The target was the PsbP C-terminal domain-containing protein from core chlorophytes.

Target sequence: MQVFGTLKDDILAYEFQYPTRVGGRQLPIIPSRKPERYSSAAPLSADARQRIVSELVSFTDRVTISVTVGPASGKLATTPLQEWTAREVANAVLQDRSTARVTTGQRVALNTIEEAGQETRDGHPYWTYEHTSQGSPSLANRSKETYRHSWSVTSYRPGMDGAPYLYTLTLSCPDEEWPQLGPLYAQAQESFRLVDTTQEYVPPDKDPWRFF

Starting minibinder: HLMTKEEVMEEAERLVEEYIENQGSLMDLYYQIEDLLADNGFSDDPAFREEVYEYAYEELLNQ

Co-folded model of the target and the binder:
Amino acid sequence: MQVFGTLKDDILAYEFQYPTRVGGRQLPIIPSRKPERYSSAAPLSADARQRIVSELVSFTDRVTISVTVGPASGKLATTPLQEWTAREVANAVLQDRSTARVTTGQRVALNTIEEAGQETRDGHPYWTYEHTSQGSPSLANRSKETYRHSWSVTSYRPGMDGAPYLYTLTLSCPDEEWPQLGPLYAQAQESFRLVDTTQEYVPPDKDPWRFF
Amino acid sequence: HLMTKEEVMEEAERLVEEYIENQGSLMDLYYQIEDLLADNGFSDDPAFREEVYEYAYEELLNQ
């Protein structure tokens, strides 16, 4: 009985495994069939815009798994790549996400980096970080805050313009589910790879609308 | 003014239909439904919340 599924994206040349079971039961995940999607969130700074290129959701278990791609932003844009730290990478990615929210009132009020580290996989750097977030109530809703717990891993490739673009896998769940899902997420994030490109590869671009 | 359970379910149905028709972001749909439930006081009603999310799951699975 398989515990993990595999997602491969030949266009942006990455792959990862994701949990399909937790405990003795199936985790009912729905994948997106359109991996090249754009967030409809509020505009980021002129130099940063993350795009959601893979998304998997379990509505009933409140699990979200995503891969985003976007240019290095914030302090990373002015820091030599060799000097990037995992905490700086995590802050840049999480800050971009927190400013890109606005739908029907849902907001992330706080992000906390619990752990951050750097590893080498296949001779290339990967920055890993465990983080938690709090939602904030809307003016119409007085329910308690919602805590989510996540594991993320970021790496990079040069985009169409030659600048580094961050590829980030994030696996998220409600904080109360972390004891069961966290170990599976650790294995999933460890599986994340930017793989060898093929003739289908298209480098990431600030404006992917030009891809015919 | 808060929506009733019936009004929330109708709105969730509309959100799912818009997602299917417009091929939007699945994560945006998830958070829109979460906000819909929270904004109308149903975050603390796990049975109704599960009903709404099961509707979304079943509808999307059959795509």
């Amino acid at each position: 009985m398989q515990v993990f599924g595999t997602l491969k994206d030949d266009i942006l040349a990455y792959e990862f495994q994701y949990p399909t079971r937790v405990g003795g039961r199936q985790l009912p995940i729905i994948p997106s069939r359109k991996p090249e999607r754009y967030s409809s969130a509020a505009p980021l700074s002129a130099d940063a815009r993350q795009r959601i290129v893979s998304e998997l959701v379990s509505f009933t278990d409140r699990v979200t798994i995503s891969v985003t791609v976007g240019p290095a932003s914030g302090k990373l844009a002015t820091t030599p790549l060799q000097e990037w730290t995992a905490r700086e990478v995590a802050n840049a990615v999480l800050q971009d996400r927190s400013t890109a929210r606005v739908t029907t009132g849902q907001r992330v009020a706080l992000n906390t980096i619990e752990e951050a580290g750097q590893e080498t996989r296949d001779g290339h750097p990967y920055w890993t970080y465990e983080h938690t977030s709090q939602g904030s109530p809307s003016l119409a809703n007085r329910s308690k805050e919602t805590y989510r717990h996540s594991w993320s891993v970021t790496s990079y490739r040069p985009g169409m313009d030659g600048a580094p673009y961050l590829y980030t896998l994030t696996l998220s769940c409600p904080d109360e589910e972390w004891p069961q899902l966290g170990p599976l997420y650790a294995q999933a994030q460890e599986s994340f790879r930017l793989v060898d490109t093929t003739q289908e590869y298209v480098p990431p671009d600030k404006d992917p609308w030009r891809f015919f | 003014h808060l929506m009733t359970k019936e009004e929330v379910m109708e709105e969730a149905e509309r959100l799912v239909e818009e997602y299917i028709e417009n091929q939007g972001s699945l994560m945006d749909l998830y958070y829109q439904i979460e906000d819909l439930l929270a904004d109308n006081g149903f975050s603390d009603d796990p049975a109704f919340r599960e009903e709404v999310y099961e509707y979304a799951y079943e509808e999307l699975l059959n795509q």

All structures and changes in binding described here were predicted, not measured.

## Candidate 1: Asp39

Glutamine went in place of Asp39, a helix 2 residue that hydrogen-bonded to target Ser138. Carrying it, the binder was predicted to bind about like the starting design, which remained the incumbent. Gln39 only grazed target Ala140, while binder Asp44 gained a salt bridge to target Lys144, possibly offsetting the lost bond.

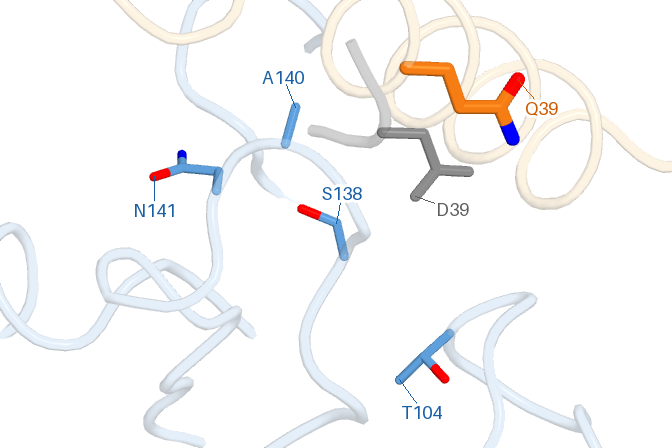
Glutamine (orange) in place of Asp39 (gray), with target Ser138, Ala140 and Asn141 in blue. Here and below, any dashes link polar atoms that lie close in one sampled model; the text goes by what most predictions agree on, which may be fewer bonds.

## Candidate 2: Leu26 and Tyr57

Next came tyrosine in place of Leu26 and leucine in place of Tyr57. Leu26 lay against target Ile30, Val57 and Phe59, its backbone bonded to Glu55, while Tyr57 touched target Pro28 and Ile30. Placed in the incumbent, the pair shifted predicted binding unfavorably. No reliable bound arrangement emerged. Tyrosine may have been too bulky for that hydrophobic patch, but neither substitution was tested alone.

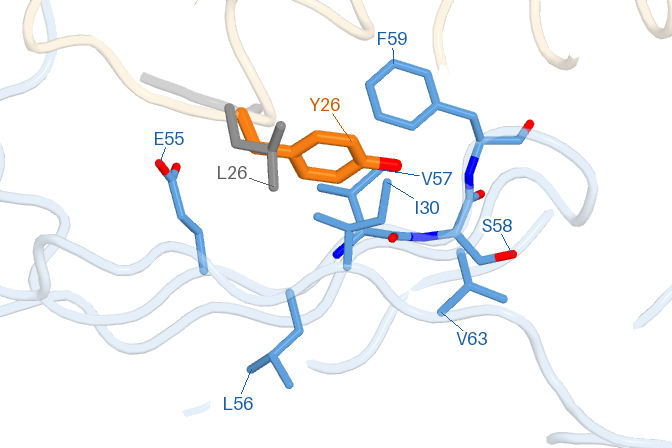
Tyrosine in place of Leu26, overlaid on the earlier pose beside target Ile30, Val57 and Phe59.

## Candidate 3: Asp35

Serine was tried in place of Asp35, which brushed target Thr104, Gly105 and Gln106 from helix 2. By the model's reckoning, this variant was about as good a binder as the incumbent. Ser35 hydrogen-bonded to the backbone of target Pro137, but binder Glu34 lost its salt bridge to target Arg62, perhaps an even trade.

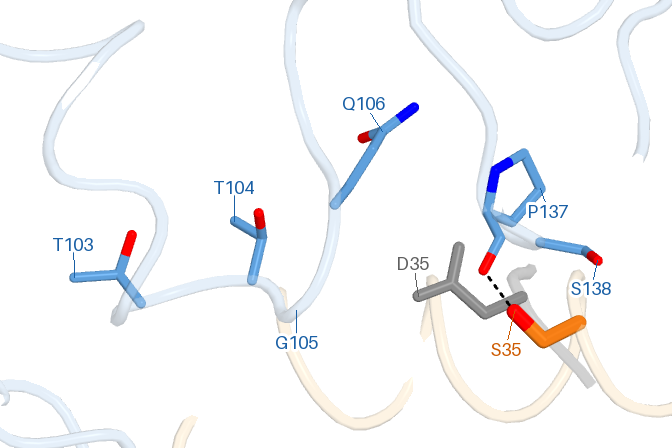
Serine in place of Asp35, with target Thr104, Gln106 and Pro137.

## Candidate 4: Tyr30

Phenylalanine went in place of Tyr30, whose ring reached from helix 2 to target Val57, Phe59, Arg62 and Thr64. The substitution helped predicted binding greatly and was carried forward. Phe30 touched the same residues, so the contacts alone did not explain the gain. Plausibly, this largely nonpolar site had buried the tyrosine hydroxyl without offering it a hydrogen-bond partner.

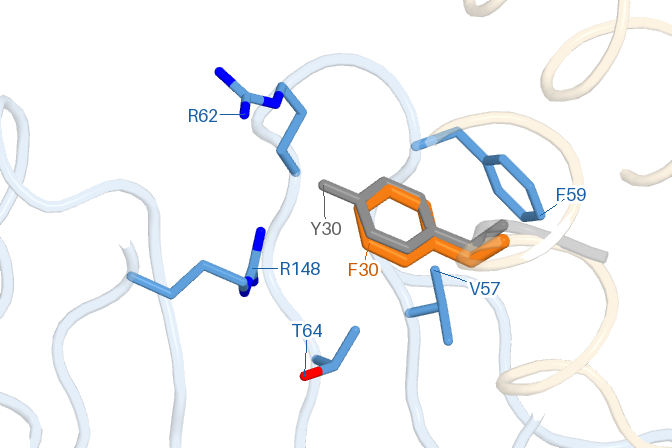
Phenylalanine in place of Tyr30, with target Val57, Phe59, Arg62 and Thr64.

## Candidate 5: Tyr19, Ser43 and Arg49

This candidate had alanine in place of Tyr19, glycine in place of Ser43 and methionine in place of Arg49. Tyr19 in helix 1 grazed target Ser32, loop residue Ser43 hydrogen-bonded to target Asn141, and Arg49 in helix 3 lay against the like-charged target Arg62. In the model, the trio appeared to leave the binder far worse at binding. With no dependable pose, the cause stayed unclear, but removing an apparent charge clash had not ensured a gain.

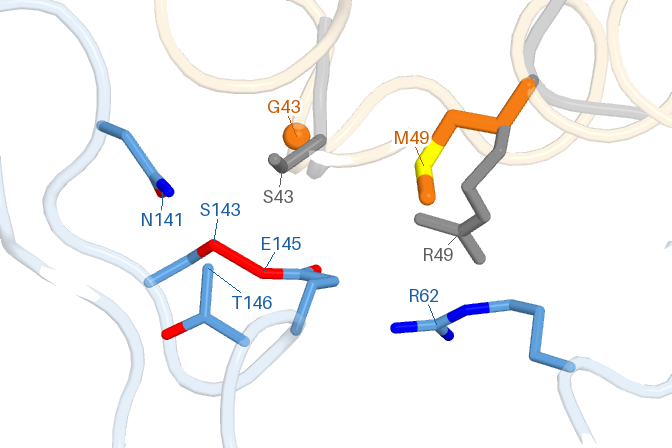
Glycine in place of Ser43 and methionine in place of Arg49, overlaid on the earlier pose near target Arg62, Asn141 and Glu145.

## Candidate 6: Met27 and Ser43

Isoleucine went in place of Met27, which touched target Glu55 and Ser66 from helix 2, and alanine in place of Ser43, the partner of target Asn141. Carrying both, the binder was predicted to bind better and became the incumbent. Ile27 kept the backbone bond to target Glu55 and added packing against Thr64 and Val102. Ala43 gave up the hydrogen bond, while binder Arg49 gained a salt bridge to target Glu145. Either the branched side chain's fit or the new charge pair could have been responsible.

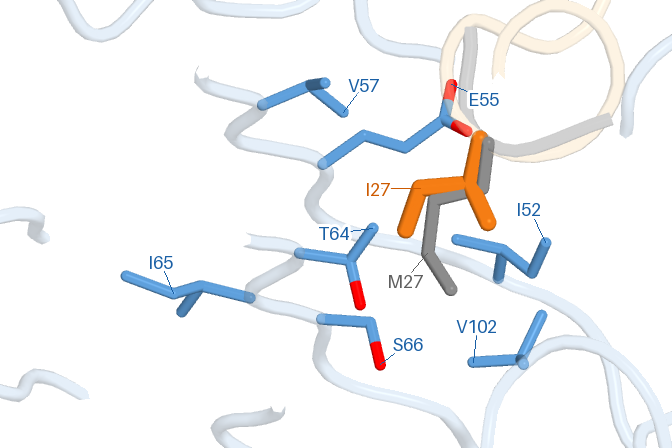
Isoleucine in place of Met27, with target Glu55, Thr64, Ser66 and Val102.

## Candidate 7: Glu50 and Tyr57

Helix 3 received glutamine in place of both Glu50, which had no steady contact, and Tyr57, which rested on target Pro28 and Ile30. Together they shifted modelled binding favorably and were kept. Gln57 retained that packing and hydrogen-bonded to the backbone of target Pro28, Phe59 and Thr60, whereas Gln50 merely brushed Thr60. Binder Leu61 took over from Leu60 against target Ile30. An amide suits exposed loop backbone, a likely contribution, though it was not isolated.

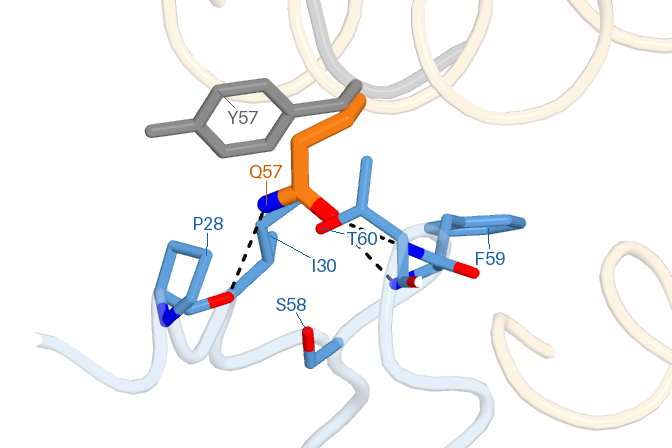
Glutamine in place of Tyr57, with target Pro28, Ile30, Phe59 and Thr60.

## Candidate 8: Glu34, Ala38 and Gln57

Here arginine stood in place of Glu34, methionine in place of Ala38 and glutamate in place of Gln57. Glu34 had a salt bridge to target Arg62, Ala38 had no lasting contact, and Gln57 made the backbone bonds just described. By the model's reckoning, the variant was a stronger binder, and it became the incumbent.

Arg34 hydrogen-bonded to the backbone of target Thr104 and lay against Glu145 and Thr146, despite the nearby positive charge of Arg148. Met38 also reached target Glu145, as did a new hydrogen bond from binder Tyr53. Glu57 bonded to the side chain and backbone of target Thr60. Wider coverage of the Glu145 loop may have helped, but no single substitution could be credited.

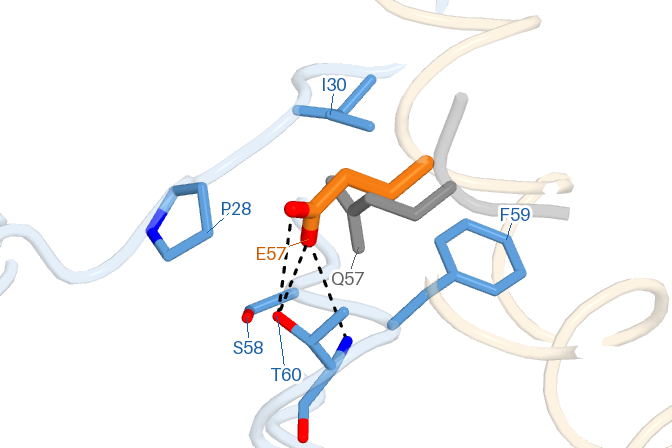
Glutamate in place of Gln57, with target Pro28, Phe59 and Thr60.

## Candidate 9: Tyr53 and Glu57

Leucine went in place of Tyr53, which touched target Phe59, Thr60 and Arg62 and bonded to Glu145, and glutamine returned in place of Glu57, the partner of target Thr60. The pair neither helped nor hurt computed binding appreciably. Leu53 still met target Phe59 and Arg62, and Gln57 recovered its backbone bonds. Either both positions were tolerant or opposing effects cancelled.

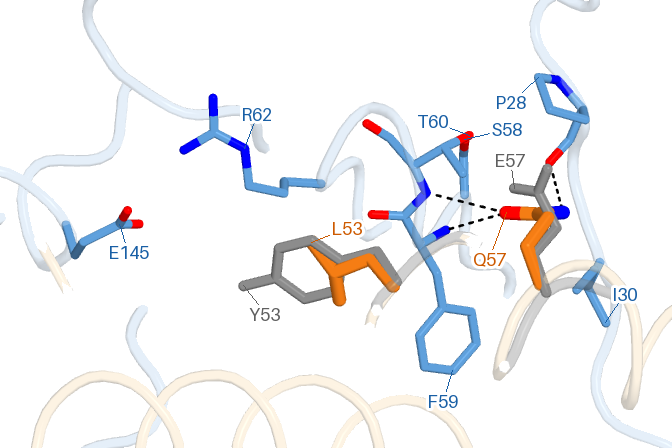
Leucine in place of Tyr53 and glutamine in place of Glu57, with target Phe59, Thr60, Arg62 and Glu145.

## Candidate 10: Asp39

Asparagine was tried in place of Asp39, which by now had no stable target partner. In the model, this appeared to leave the binder no better or worse. Asn39 only skimmed target Asn141. As with glutamine earlier, removing the charge seemed to matter little at this peripheral position.

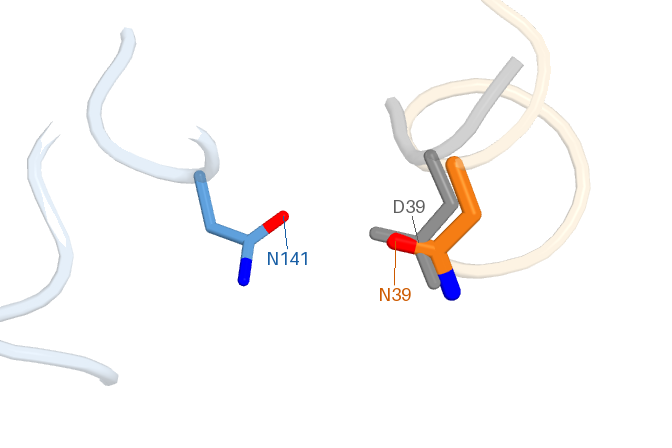
Asparagine in place of Asp39, with target Asn141.

## Candidate 11: Phe30 and Tyr53

This candidate put leucine in place of Phe30 and histidine in place of Tyr53. Both old rings touched target Phe59 and Arg62, with Phe30 also meeting Val57 and Thr64, and Tyr53 meeting Thr60 and Glu145. With these substitutions, the binder was predicted to bind worse than the incumbent. Leu30 fell short of target Thr64, His53 lacked the bond to target Glu145, and binder Ile27 lost its backbone bond to target Glu55. Candidate 9 had tolerated losing the Glu145 bond, so poorer filling at position 30 was a reasonable suspect, though histidine could have contributed.

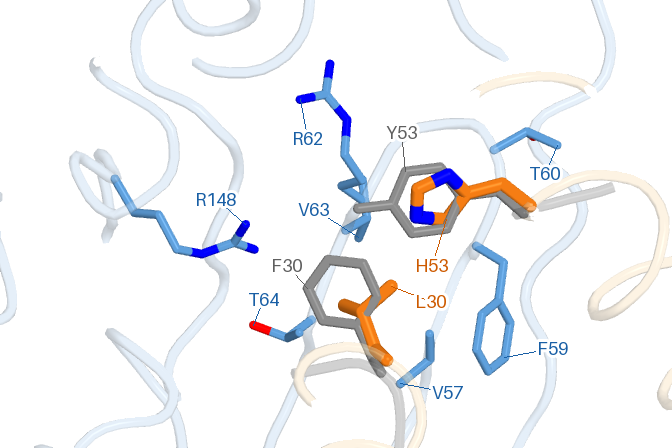
Leucine in place of Phe30 and histidine in place of Tyr53, with target Val57, Phe59, Arg62 and Thr64.

## Candidate 12: Tyr19 and Leu60

Glutamine went in place of Tyr19, which lightly touched target Ser32 and Arg33, and tyrosine in place of Leu60, which sat against target Ile30 and Phe59 from helix 3. Introduced into the incumbent, they shifted predicted binding sharply for the worse. The complex could not be modelled with confidence. Crowding at position 60 was one possible cause, and losing the binder's Tyr19 ring, as in candidate 5, was another.

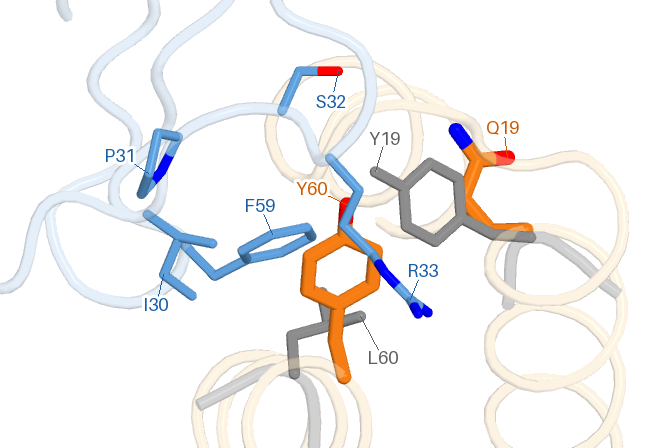
Tyrosine in place of Leu60 and glutamine in place of Tyr19, overlaid on the earlier pose near target Ile30, Ser32, Arg33 and Phe59.

## Candidate 13: Leu26 and Ile33

Helix 2 received valine in place of Leu26 and leucine in place of Ile33. Both old residues touched target Phe59, and Leu26 also met Ile30, Ser32, Glu55 and Val57. The model rated this variant about as good a binder as the incumbent. Val26 lost target Ile30 but kept the rest, and Leu33 stayed on Phe59. Preserving aliphatic character apparently sufficed, even though binder Tyr53 and Glu57 lost some hydrogen bonding.

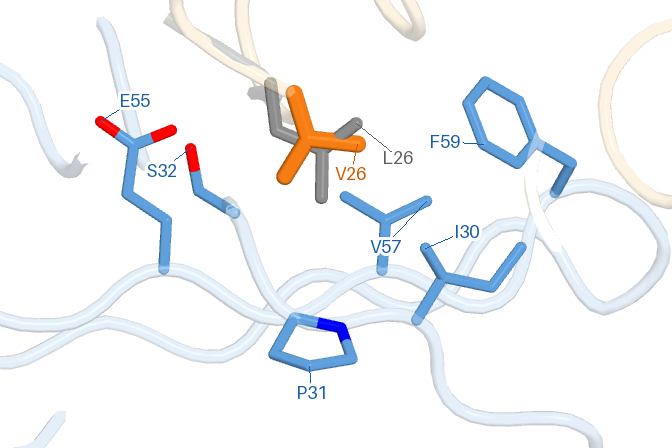
Valine in place of Leu26, with target Ile30, Glu55, Val57 and Phe59.

## Candidate 14: Ser25

Histidine went in place of Ser25, a loop residue hydrogen-bonded to target Glu55. When binding was computed, the substitution neither helped nor hurt noticeably. His25 kept the bond and added packing against target Ile52 and Glu55, suggesting that the extra surface was worth little.

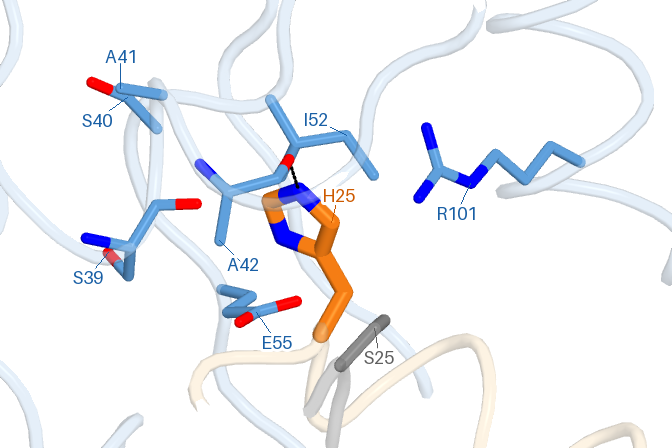
Histidine in place of Ser25, with target Ile52 and Glu55.

## Candidate 15: Tyr31

Phenylalanine was tried in place of Tyr31 in helix 2. The tyrosine lay among target Thr64, Val102, Thr104, Gly105 and Arg148, hydrogen-bonding to Arg148 and the Thr103 backbone. In the model, the change appeared to leave binding much as it was. Phe31 lost those bonds but kept the packing, so the ring probably mattered more than its hydroxyl.

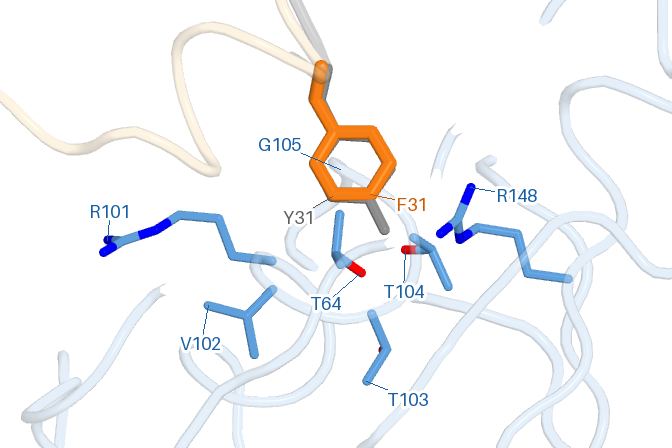
Phenylalanine in place of Tyr31, with target Val102, Thr103, Thr104 and Arg148.

## Candidate 16: Leu26

Methionine went in place of Leu26, on the patch formed by target Ile30, Val57 and Phe59. Carrying it, the binder was expected to bind like the incumbent. Met26 held that patch and the backbone bond to target Glu55, and reached Pro31 and Leu56, while binder Tyr53 lost its bond to target Glu145. As with valine, the site seemed to accept another nonaromatic hydrophobic residue.

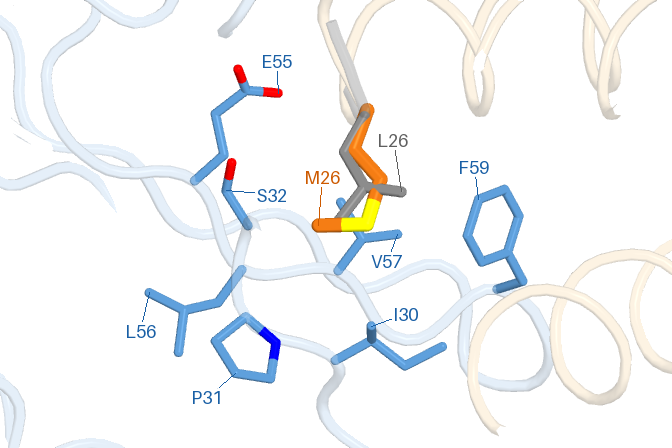
Methionine in place of Leu26, with target Ile30, Pro31, Leu56, Val57 and Phe59.

## Candidate 17: Leu60 and Gln63

Glutamine went in place of Leu60, which covered target Ile30 and Phe59, and arginine in place of the terminal Gln63, which grazed target Arg33. In the incumbent, the pair caused a large unfavorable shift in predicted binding. No trustworthy pose remained. A polar group on a hydrophobic patch, repulsion from target Arg33, or both could have been responsible.

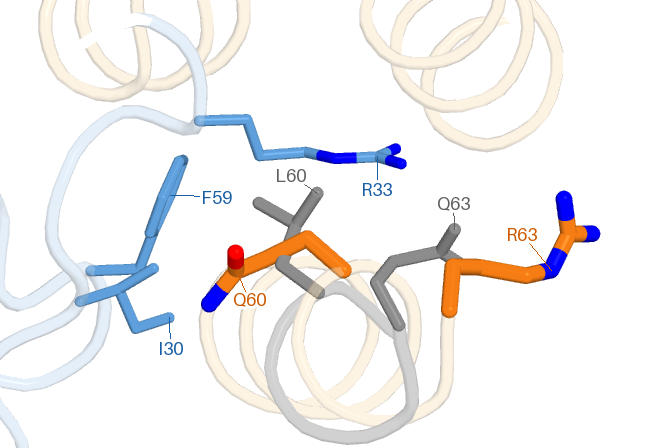
Glutamine in place of Leu60 and arginine in place of Gln63, overlaid on the earlier pose beside target Ile30, Arg33 and Phe59.

## What the predictions favored

The best design was candidate 8, predicted to bind far better than the start. It carried Ile27, Phe30, Arg34, Met38, Ala43, Gln50 and Glu57.

Final sequence: HLMTKEEVMEEAERLVEEYIENQGSLIDLFYQIRDLLMDNGFADDPAFRQEVYEYAEEELLNQ

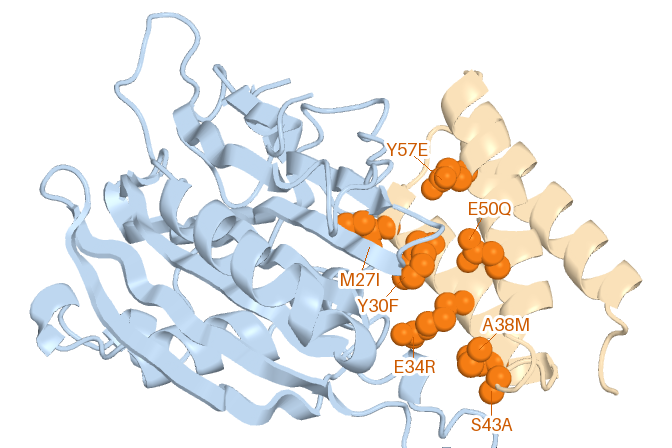
The final complex, with the target pale blue, the binder pale orange and the substituted side chains as orange spheres.

The predictions favored hydrophobic coverage of target Ile30, Val57, Phe59 and Thr64. On the binder, that meant phenylalanine at 30, the clearest single gain, along with leucine, valine or methionine at 26, isoleucine at 27 and leucine at 60. Either tyrosine or phenylalanine served at 31.

Around that core, they favored a hydrogen-bond donor at 25 for target Glu55, and glutamine or glutamate at 57 for the target's Thr60 loop. Binder Arg34 and Met38, both reaching target Glu145, were supported only as part of a combination, and the substitutions at 35 and 39 made little difference.

The changes to avoid were tyrosine at 26, leucine at 30, tyrosine or glutamine at 60, and removal of Tyr19. Each was tested only alongside other substitutions, so those warnings remained inferences.